Q: What is the target, and where does the binder sit?

A: The target is RutF, an NADH-dependent FMN reductase. The site is an exposed beta strand and its neighbouring loops, where a 73-residue minibinder pairs one of its own strands with the target's. All structures and binding effects described here are computed, not measured.

Q: The target sequence is: MTLATPPATPVSGVEKPLFRDAMARLGAAVNIITTDGPAGRAGFTASAVCSVTDTPPTLLVCLNRSASVYDIFLENRQLCVNTLAAGHEALSTLFGGKTPMDQRFAAASWSTLATGSPILSDALASFDCVVTQVMSVGTHDILICEAQALVFNDSSHGLIWFDRSYHPLTQRSF

The starting binder, our first reference, is: MELPDILPAQVRDPDTGEADDYIAYLVERRQEGDETIYIYSAYNKEGEFKAVYRIVKRRSEDGVDVFRRKRLN

Folding the sequences together gives this model.
């Protein structure tokens, strides 16, 4: 196998704060990513979650390799993506900070299904997954997550992270 | 997989974020074709009835269990 031409390596003129400002305009769902397994229980708040394919049902989660929870997630290789609803703003902030894990988990109600990863009782949806691939890009790993079970909660309103603040979606009907 | 006889439940105010913790007890389980129907009655810490939940399980063609949860009251 040979490469016809090596890809160019651009010299970046985009500073980190400018990139972050641009990314702040990219509205996204807010999630709490949880795991439990041989390496223990952990969770963190994330918006870097995206659908990949539905055959098989697969999404991705980005995780900073310097995060305190990194080793736990990589050893367990299972996780739940809990998509947050309006009213979860304080819980989201709690899982995004430095509060000890036992205190974070005590702030809500959790159950389990296929993997043992904690499922938030009142999430909009929960994707209970096994991690099937891990790819490294810069400071982060992309975790490829194949859903083993899904939970939907039909009575919840959405929550969006946009312009560095929470935006509840308080009305679904037109 | 089967849901347990006792599930934690929580009702959260979407404006304030304040949550009430409930315990939900399975009161009915039945099979309707390829769906399993679970009915739970939920009670607060004082033992007062607060909610009825219907959870419908279906297994997708990919072997994924899908649970749809809805409060009936």
């Amino acid at each position: 196998m040979t490469l016809a031409t090596p890809p160019a390596t651009p010299v970046s003129g985009v500073e980190k704060p400018l990139f972050r400002d641009a990314m702040a305009r990219l509205g996204a769902a807010v999630n709490i990513i949880t795991t439990d397994g041989p390496a223990g229980r952990a969770g963190f708040t994330a918006s870097a979650v995206c659908s990949v394919t539905d055959t098989p049902p697969t999404l991705l989660v980005c995780l900073n390799r310097s995060a305190s929870v990194y080793d736990i997630f990589l050893e367990n290789r299972q996780l739940c993506v809990n998509t947050l609803a309006a009213g979860h703003e304080a819980l989201s902030t709690l899982f995004g900070g430095k509060t000890p894990m036992d205190q974070r988990f005590a702030a809500a109600s959790w159950s389990t299904l296929a993997t043992g990863s904690p499922i938030l009782s009142d999430a909009l949806a929960s994707f209970d997954c096994v991690v099937t691939q891990v790819m490294s890009v810069g400071t982060h790993d992309i975790l490829i997550c194949e859903a083993q079970a899904l939970v939907f909660n039909d009575s919840s309103h959405g929550l969006i992270w946009f312009d560095r603040s929470y935006h509840p979606l308080t009305q679904r009907s037109f | 997989m089967e849901l347990p006889d006792i599930l934690p439940a929580q009702v959260r105010d979407p404006d304030t974020g304040e949550a009430d913790d409930y315990i939900a007890y399975l009161v009915e389980r039945r099979q309707e074709g390829d769906e399993t129907i679970y009915i739970y009655s939920a009670y607060n810490k004082e033992g007062e009835f607060k909610a009825v939940y219907r959870i419908v399980k279906r297994r997708s063609e990919d072997g994924v269990d899908v649970f749809r949860r809805k409060r009936l009251n």

What happens on changing binder valine 64 to leucine?

A: Val64, on the pairing strand, rests against target Gln148, Ala149 and Leu150. The substitution is predicted to impair binding. Leucine keeps those neighbours and reaches target Ala147, but binder Asp62 loses touch with target Pro57. The extra bulk may displace the adjacent loop.

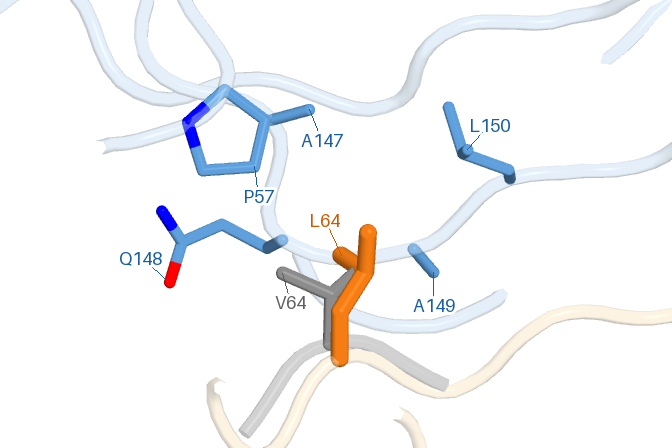
Valine 64 to leucine near target Pro57 and Ala147 through Leu150, with the old side chain gray, the new one orange and target residues blue. The close-ups each come from a single predicted structure, whose polar contacts are dashed; the text counts only contacts that most of the models share.

Q: What about arginine 68 to lysine?

A: Arg68, further along that strand, lies against target Phe152. Lysine is expected to reduce affinity. It retains both the contact and the positive charge, so the difference may be that arginine's flat guanidinium group suits the aromatic ring better.

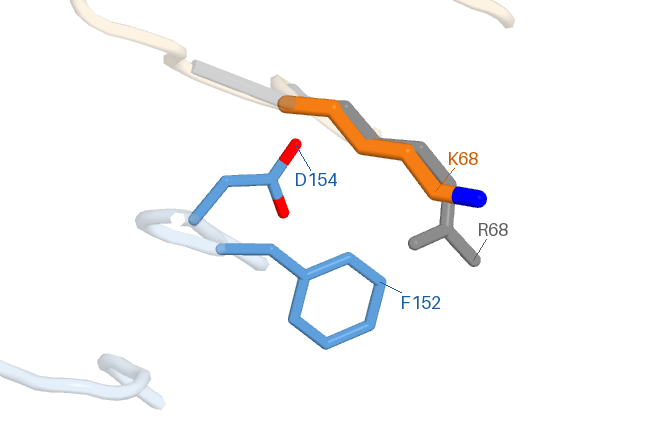
Arginine 68 to lysine, beside target Phe152 and Asp154.

Q: And arginine 69 to tyrosine?

A: Arg69 hydrogen-bonds to the backbone of target Ser121, touches Asn153, and pairs its main chain with Phe152 and Asp154. This design is predicted to impair binding. Tyrosine preserves the pairing and meets target Val151, but gives up Ser121 and Asn153. A rigid ring probably cannot follow the path of a flexible, basic side chain.

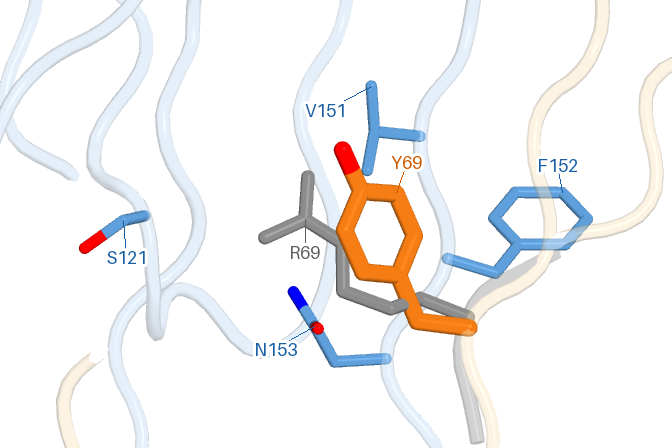
Arginine 69 to tyrosine, with target Ser121, Val151, Phe152 and Asn153.

Q: How does valine 66 to leucine fare?

A: Val66, also on the pairing strand, contacts target Leu150 and Phe152. The change is expected to reduce affinity. Leucine touches only Leu150, which suggests that valine's compact, branched shape fits this hydrophobic patch better.

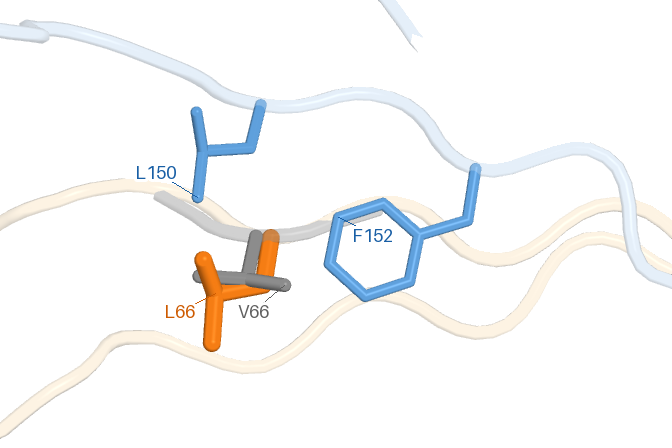
Valine 66 to leucine, with target Leu150 and Phe152.

Q: What if alanine 9 to isoleucine, aspartate 62 to glycine and arginine 68 to tyrosine come together?

A: Ala9, on the binder's first strand, grazes target Ser109, while Asp62 meets target Pro57 from a loop and Arg68 meets target Phe152. Together the substitutions are predicted to impair binding severely. No reliable bound arrangement emerges, and the damage cannot be assigned to any one of them.

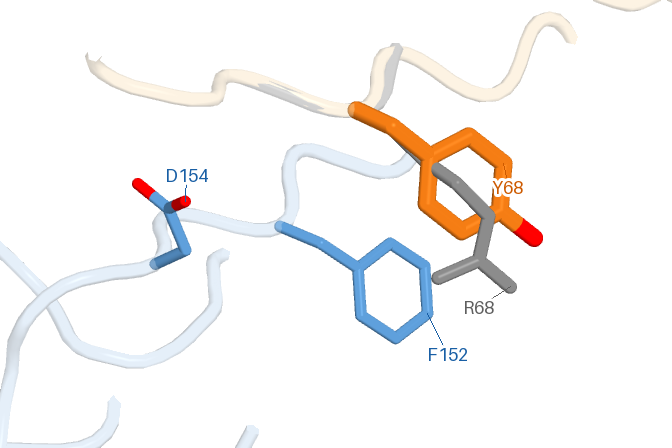
Arginine 68 to tyrosine, with target Phe152 and Asp154.

Q: What does arginine 12 to lysine do?

A: From the first strand, Arg12 lies against target Gly87 and His88, hydrogen-bonds to His88 and forms a salt bridge with Asp122. Lysine is expected to reduce affinity sharply. The binder can no longer be placed with confidence. A single amine probably cannot serve both polar partners as the branched guanidinium does.

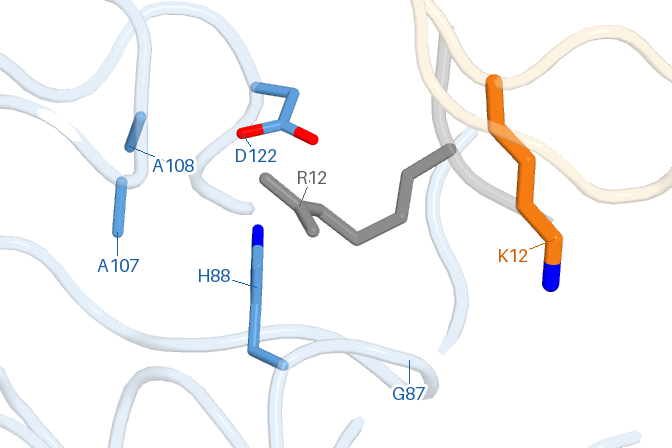
Arginine 12 to lysine, overlaid on the earlier pose, with target Gly87, His88 and Asp122.

Q: And glutamine 10 to threonine?

A: Gln10, on the same strand, touches target Ser109. Threonine is predicted to improve binding, and this design becomes the reference. Thr10 hydrogen-bonds to target Ser121 and contacts Asp122. Binder Pro8 also reaches Ser121, while binder Arg69 loses its bond there. Threonine favors strands and holds its hydroxyl near the backbone, which may suit a close approach to this loop.

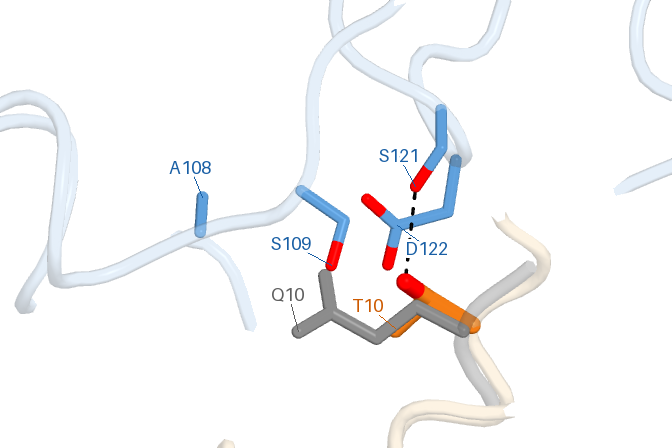
Glutamine 10 to threonine, with target Ser109, Ser121 and Asp122.

Q: What about combining glutamate 2 to aspartate, arginine 69 to lysine and lysine 70 to arginine?

A: Glu2, in the opening loop, has no lasting target contact. Arg69 has its main-chain pairing and touches target Asn153, and Lys70 rests on target Asp154. The combination is expected to enhance affinity, so all three substitutions join Thr10 in the reference. Lys69 bonds to the backbone of target Ser121, and Arg70 adds a salt bridge with Asp154. Either could help, but this design cannot separate their effects.

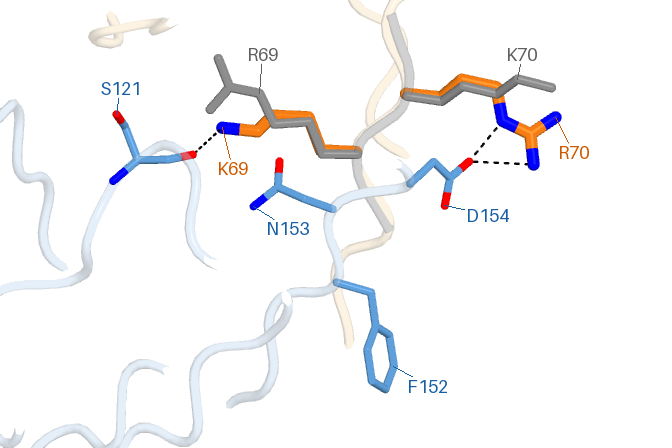
Arginine 69 to lysine and lysine 70 to arginine, with target Ser121, Phe152, Asn153 and Asp154.

Q: What follows from arginine 59 to valine?

A: Arg59, on the fourth strand, does not consistently touch the target. Predicted binding is about the same, and the reference stands. Valine makes no contact either. The salt bridge from binder Arg70 to target Asp154 disappears, hinting that it contributes little.

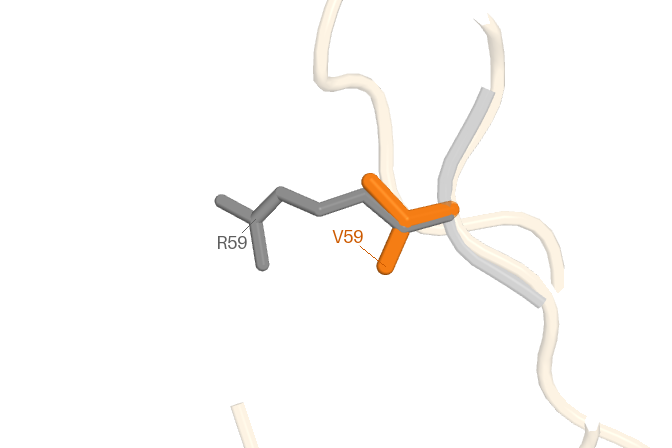
Arginine 59 to valine, with no target residue close enough to draw.

Q: And tyrosine 53 to tryptophan?

A: Tyr53 is also on the fourth strand, without a steady target partner. Tryptophan is predicted to impair binding greatly. It reaches target Ser155, as does a backbone hydrogen bond from binder Arg71. Binder Thr10 gains a bond to target Ser109, which binder Pro8 leaves, and binder Lys69 meets target Asn153. These mostly added contacts do not explain the result, though the larger ring might strain the binder's fold.

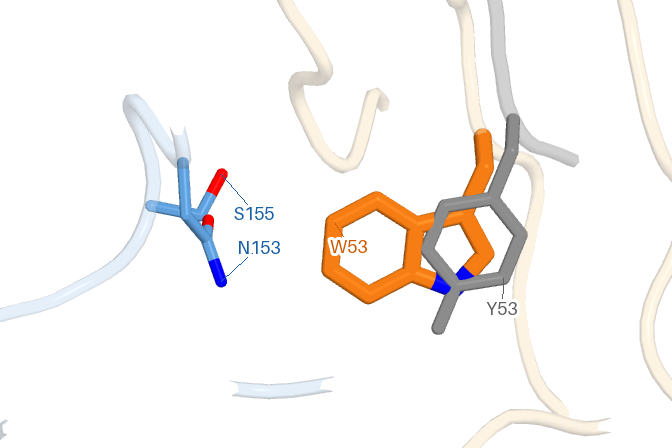
Tyrosine 53 to tryptophan, with target Asn153 and Ser155.

Q: How about aspartate 20 to glutamate?

A: Asp20, on the second strand, makes no persistent target contact. The substitution is expected to leave affinity essentially unchanged and is not kept. Glutamate carries the same charge and also stays off the target. Binder Arg70 again loses its salt bridge at no apparent cost.

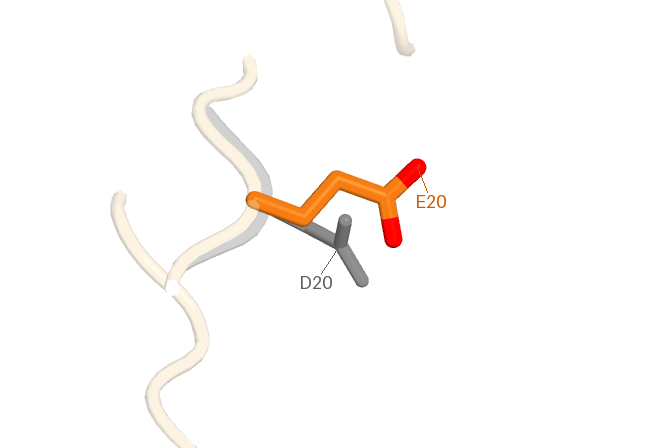
Aspartate 20 to glutamate, with no target residue near enough to show.

Q: What happens with phenylalanine 67 to glycine?

A: Phe67 sits midway along the pairing strand, against target Leu113 and Val151, with its backbone bonded to Leu150 and Phe152. Glycine is expected to reduce affinity drastically. The prediction gives no dependable placement for the binder. Removing the ring likely costs a hydrophobic anchor, and glycine's flexibility may also loosen the strand.

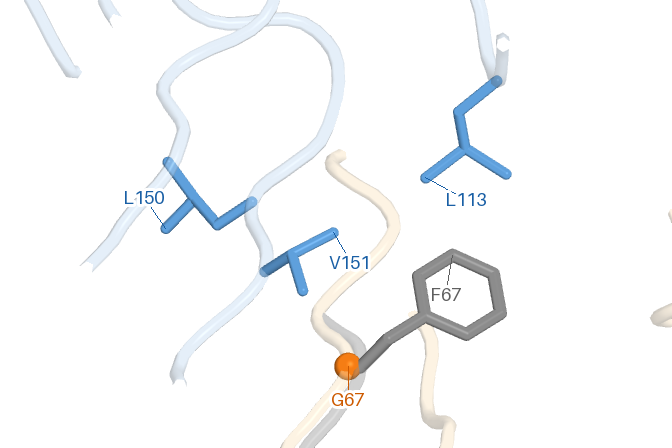
Phenylalanine 67 to glycine, with target Leu113, Leu150 and Val151.

Q: And arginine 68 to glutamine?

A: Arg68 still leans on target Phe152. Glutamine is predicted to leave binding much as it is, so the reference keeps arginine. Gln68 holds Phe152 and adds a hydrogen bond to target Asp154, while binder Pro8 loses target Ser109. A positive charge therefore seems dispensable here.

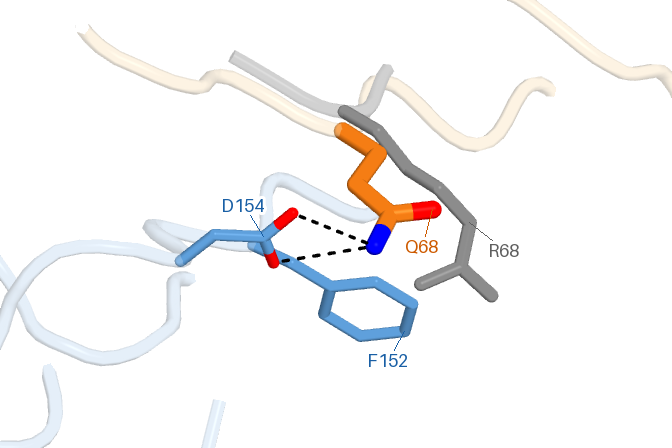
Arginine 68 to glutamine, with target Phe152 and Asp154.

Q: What about tyrosine 22 to leucine?

A: Tyr22 lies on the second strand and has no stable target contact. Leucine is expected to enhance affinity and is carried into the reference. It does not engage the target either, and binder Pro8 loses target Ser109, so the contacts leave the gain unexplained. Better packing within the binder is one possibility.

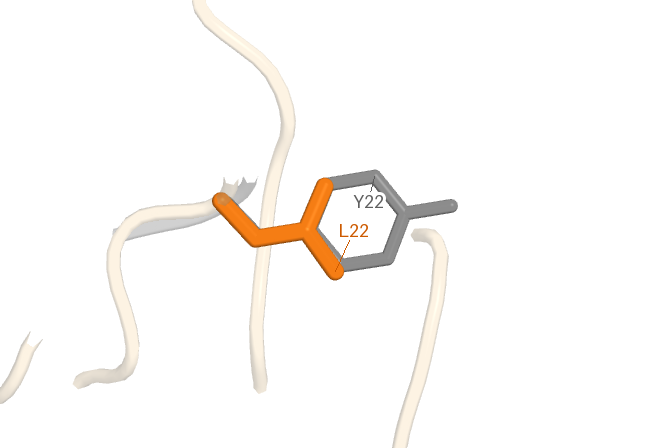
Tyrosine 22 to leucine, with no target residue close enough to draw.

Q: What does changing lysine 69 to arginine, its original residue, do?

A: Lys69 bonds to the backbone of target Ser121 and pairs with Phe152 and Asp154. Little change in affinity is expected, and lysine stays. Arginine now makes the same bonds. Both basic residues appear to serve, so lysine alone is unlikely to explain the earlier combined gain.

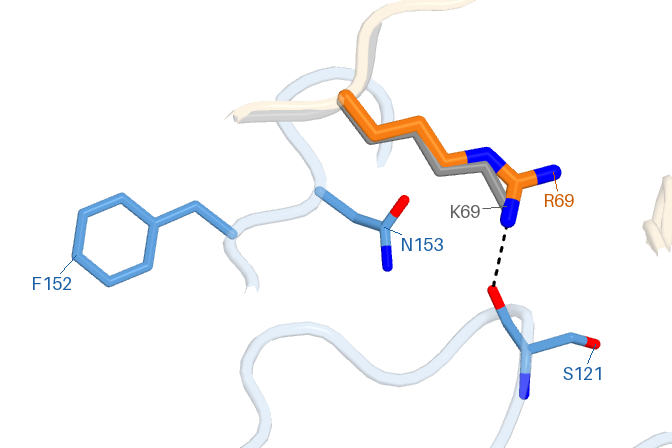
Lysine 69 to arginine, with target Ser121, Phe152 and Asn153.

Q: And arginine 68 to valine?

A: Arg68's partner remains target Phe152. Valine is predicted to impair binding severely. It still touches Phe152, but the binder shifts: Thr10 loses its bond to target Ser121, Pro14 its backbone bond to target Gly87, and Val66 its contact with target Leu150. Considering lysine and glutamine too, this position may prefer a long, flexible side chain with a flat polar tip.

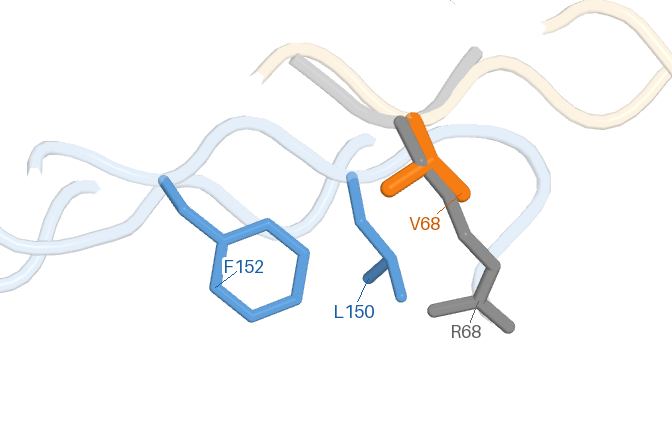
Arginine 68 to valine, with the old binder overlaid on the new pose beside target Leu150 and Phe152.

Q: How does methionine 1 to valine fare?

A: Met1, in the opening loop, touches target Leu113 and Ala114. Binding is predicted to stay about level, and methionine is retained. Valine reaches both residues, suggesting that either hydrophobic side chain can cover this patch.

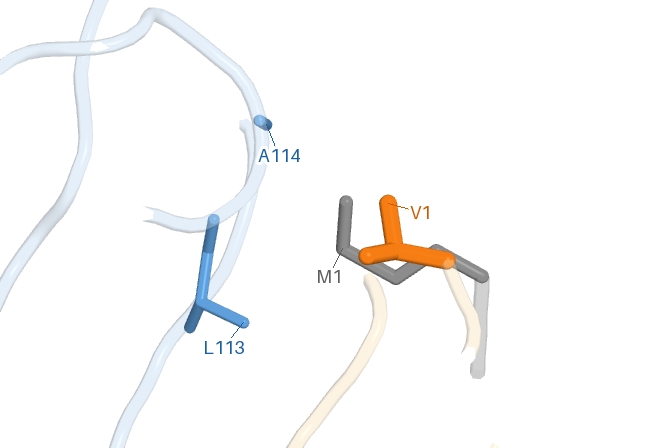
Methionine 1 to valine, with target Leu113 and Ala114.

Q: Which design is best overall?

A: It is the reference that gains Leu22, with this sequence: MDLPDILPATVRDPDTGEADDLIAYLVERRQEGDETIYIYSAYNKEGEFKAVYRIVKRRSEDGVDVFRKRRLN

It carries glutamate 2 to aspartate, glutamine 10 to threonine, tyrosine 22 to leucine, arginine 69 to lysine and lysine 70 to arginine. Together these are predicted to improve binding greatly over the start. The interface is modelled with confidence and also includes a hydrogen bond from binder Asp21 to target Ser109.

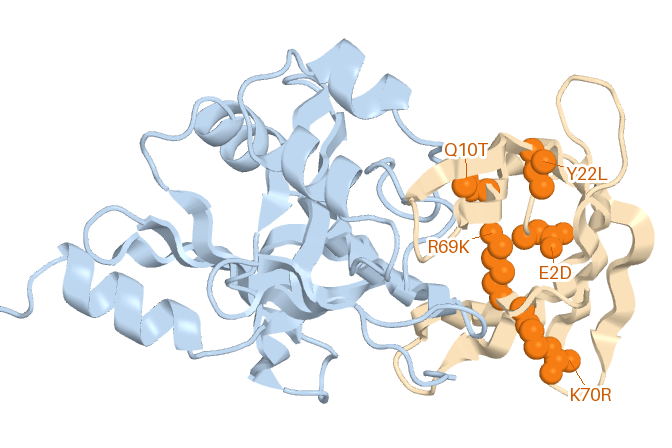
The whole final complex, with the target pale blue, the binder pale orange and side chains that differ from the start as orange spheres.

Q: What does this target want from a binder?

A: The predictions favor a strand paired with the backbone of target Leu150, Phe152 and Asp154. Along it, they favor compact valines at binder positions 64 and 66, and Phe67 against target Leu113 and Val151. Position 68 accepts arginine or glutamine, and position 69 lysine or arginine, while the salt bridge from Arg70 appears optional.

On the binder's first strand, they favor Thr10 bonding to target Ser121, and Arg12 engaging target His88 and Asp122. Away from direct contact, they prefer leucine to tyrosine at 22 and tyrosine to tryptophan at 53, and tolerate the changes tried at 20 and 59.

They disfavor leucine at 64 or 66, glycine at 67, lysine or valine at 68, tyrosine at 69 and lysine at 12. At this site, predicted binding seems to depend on side-chain shape and hydrogen-bond geometry, and simply preserving a charge or adding contacts is not enough.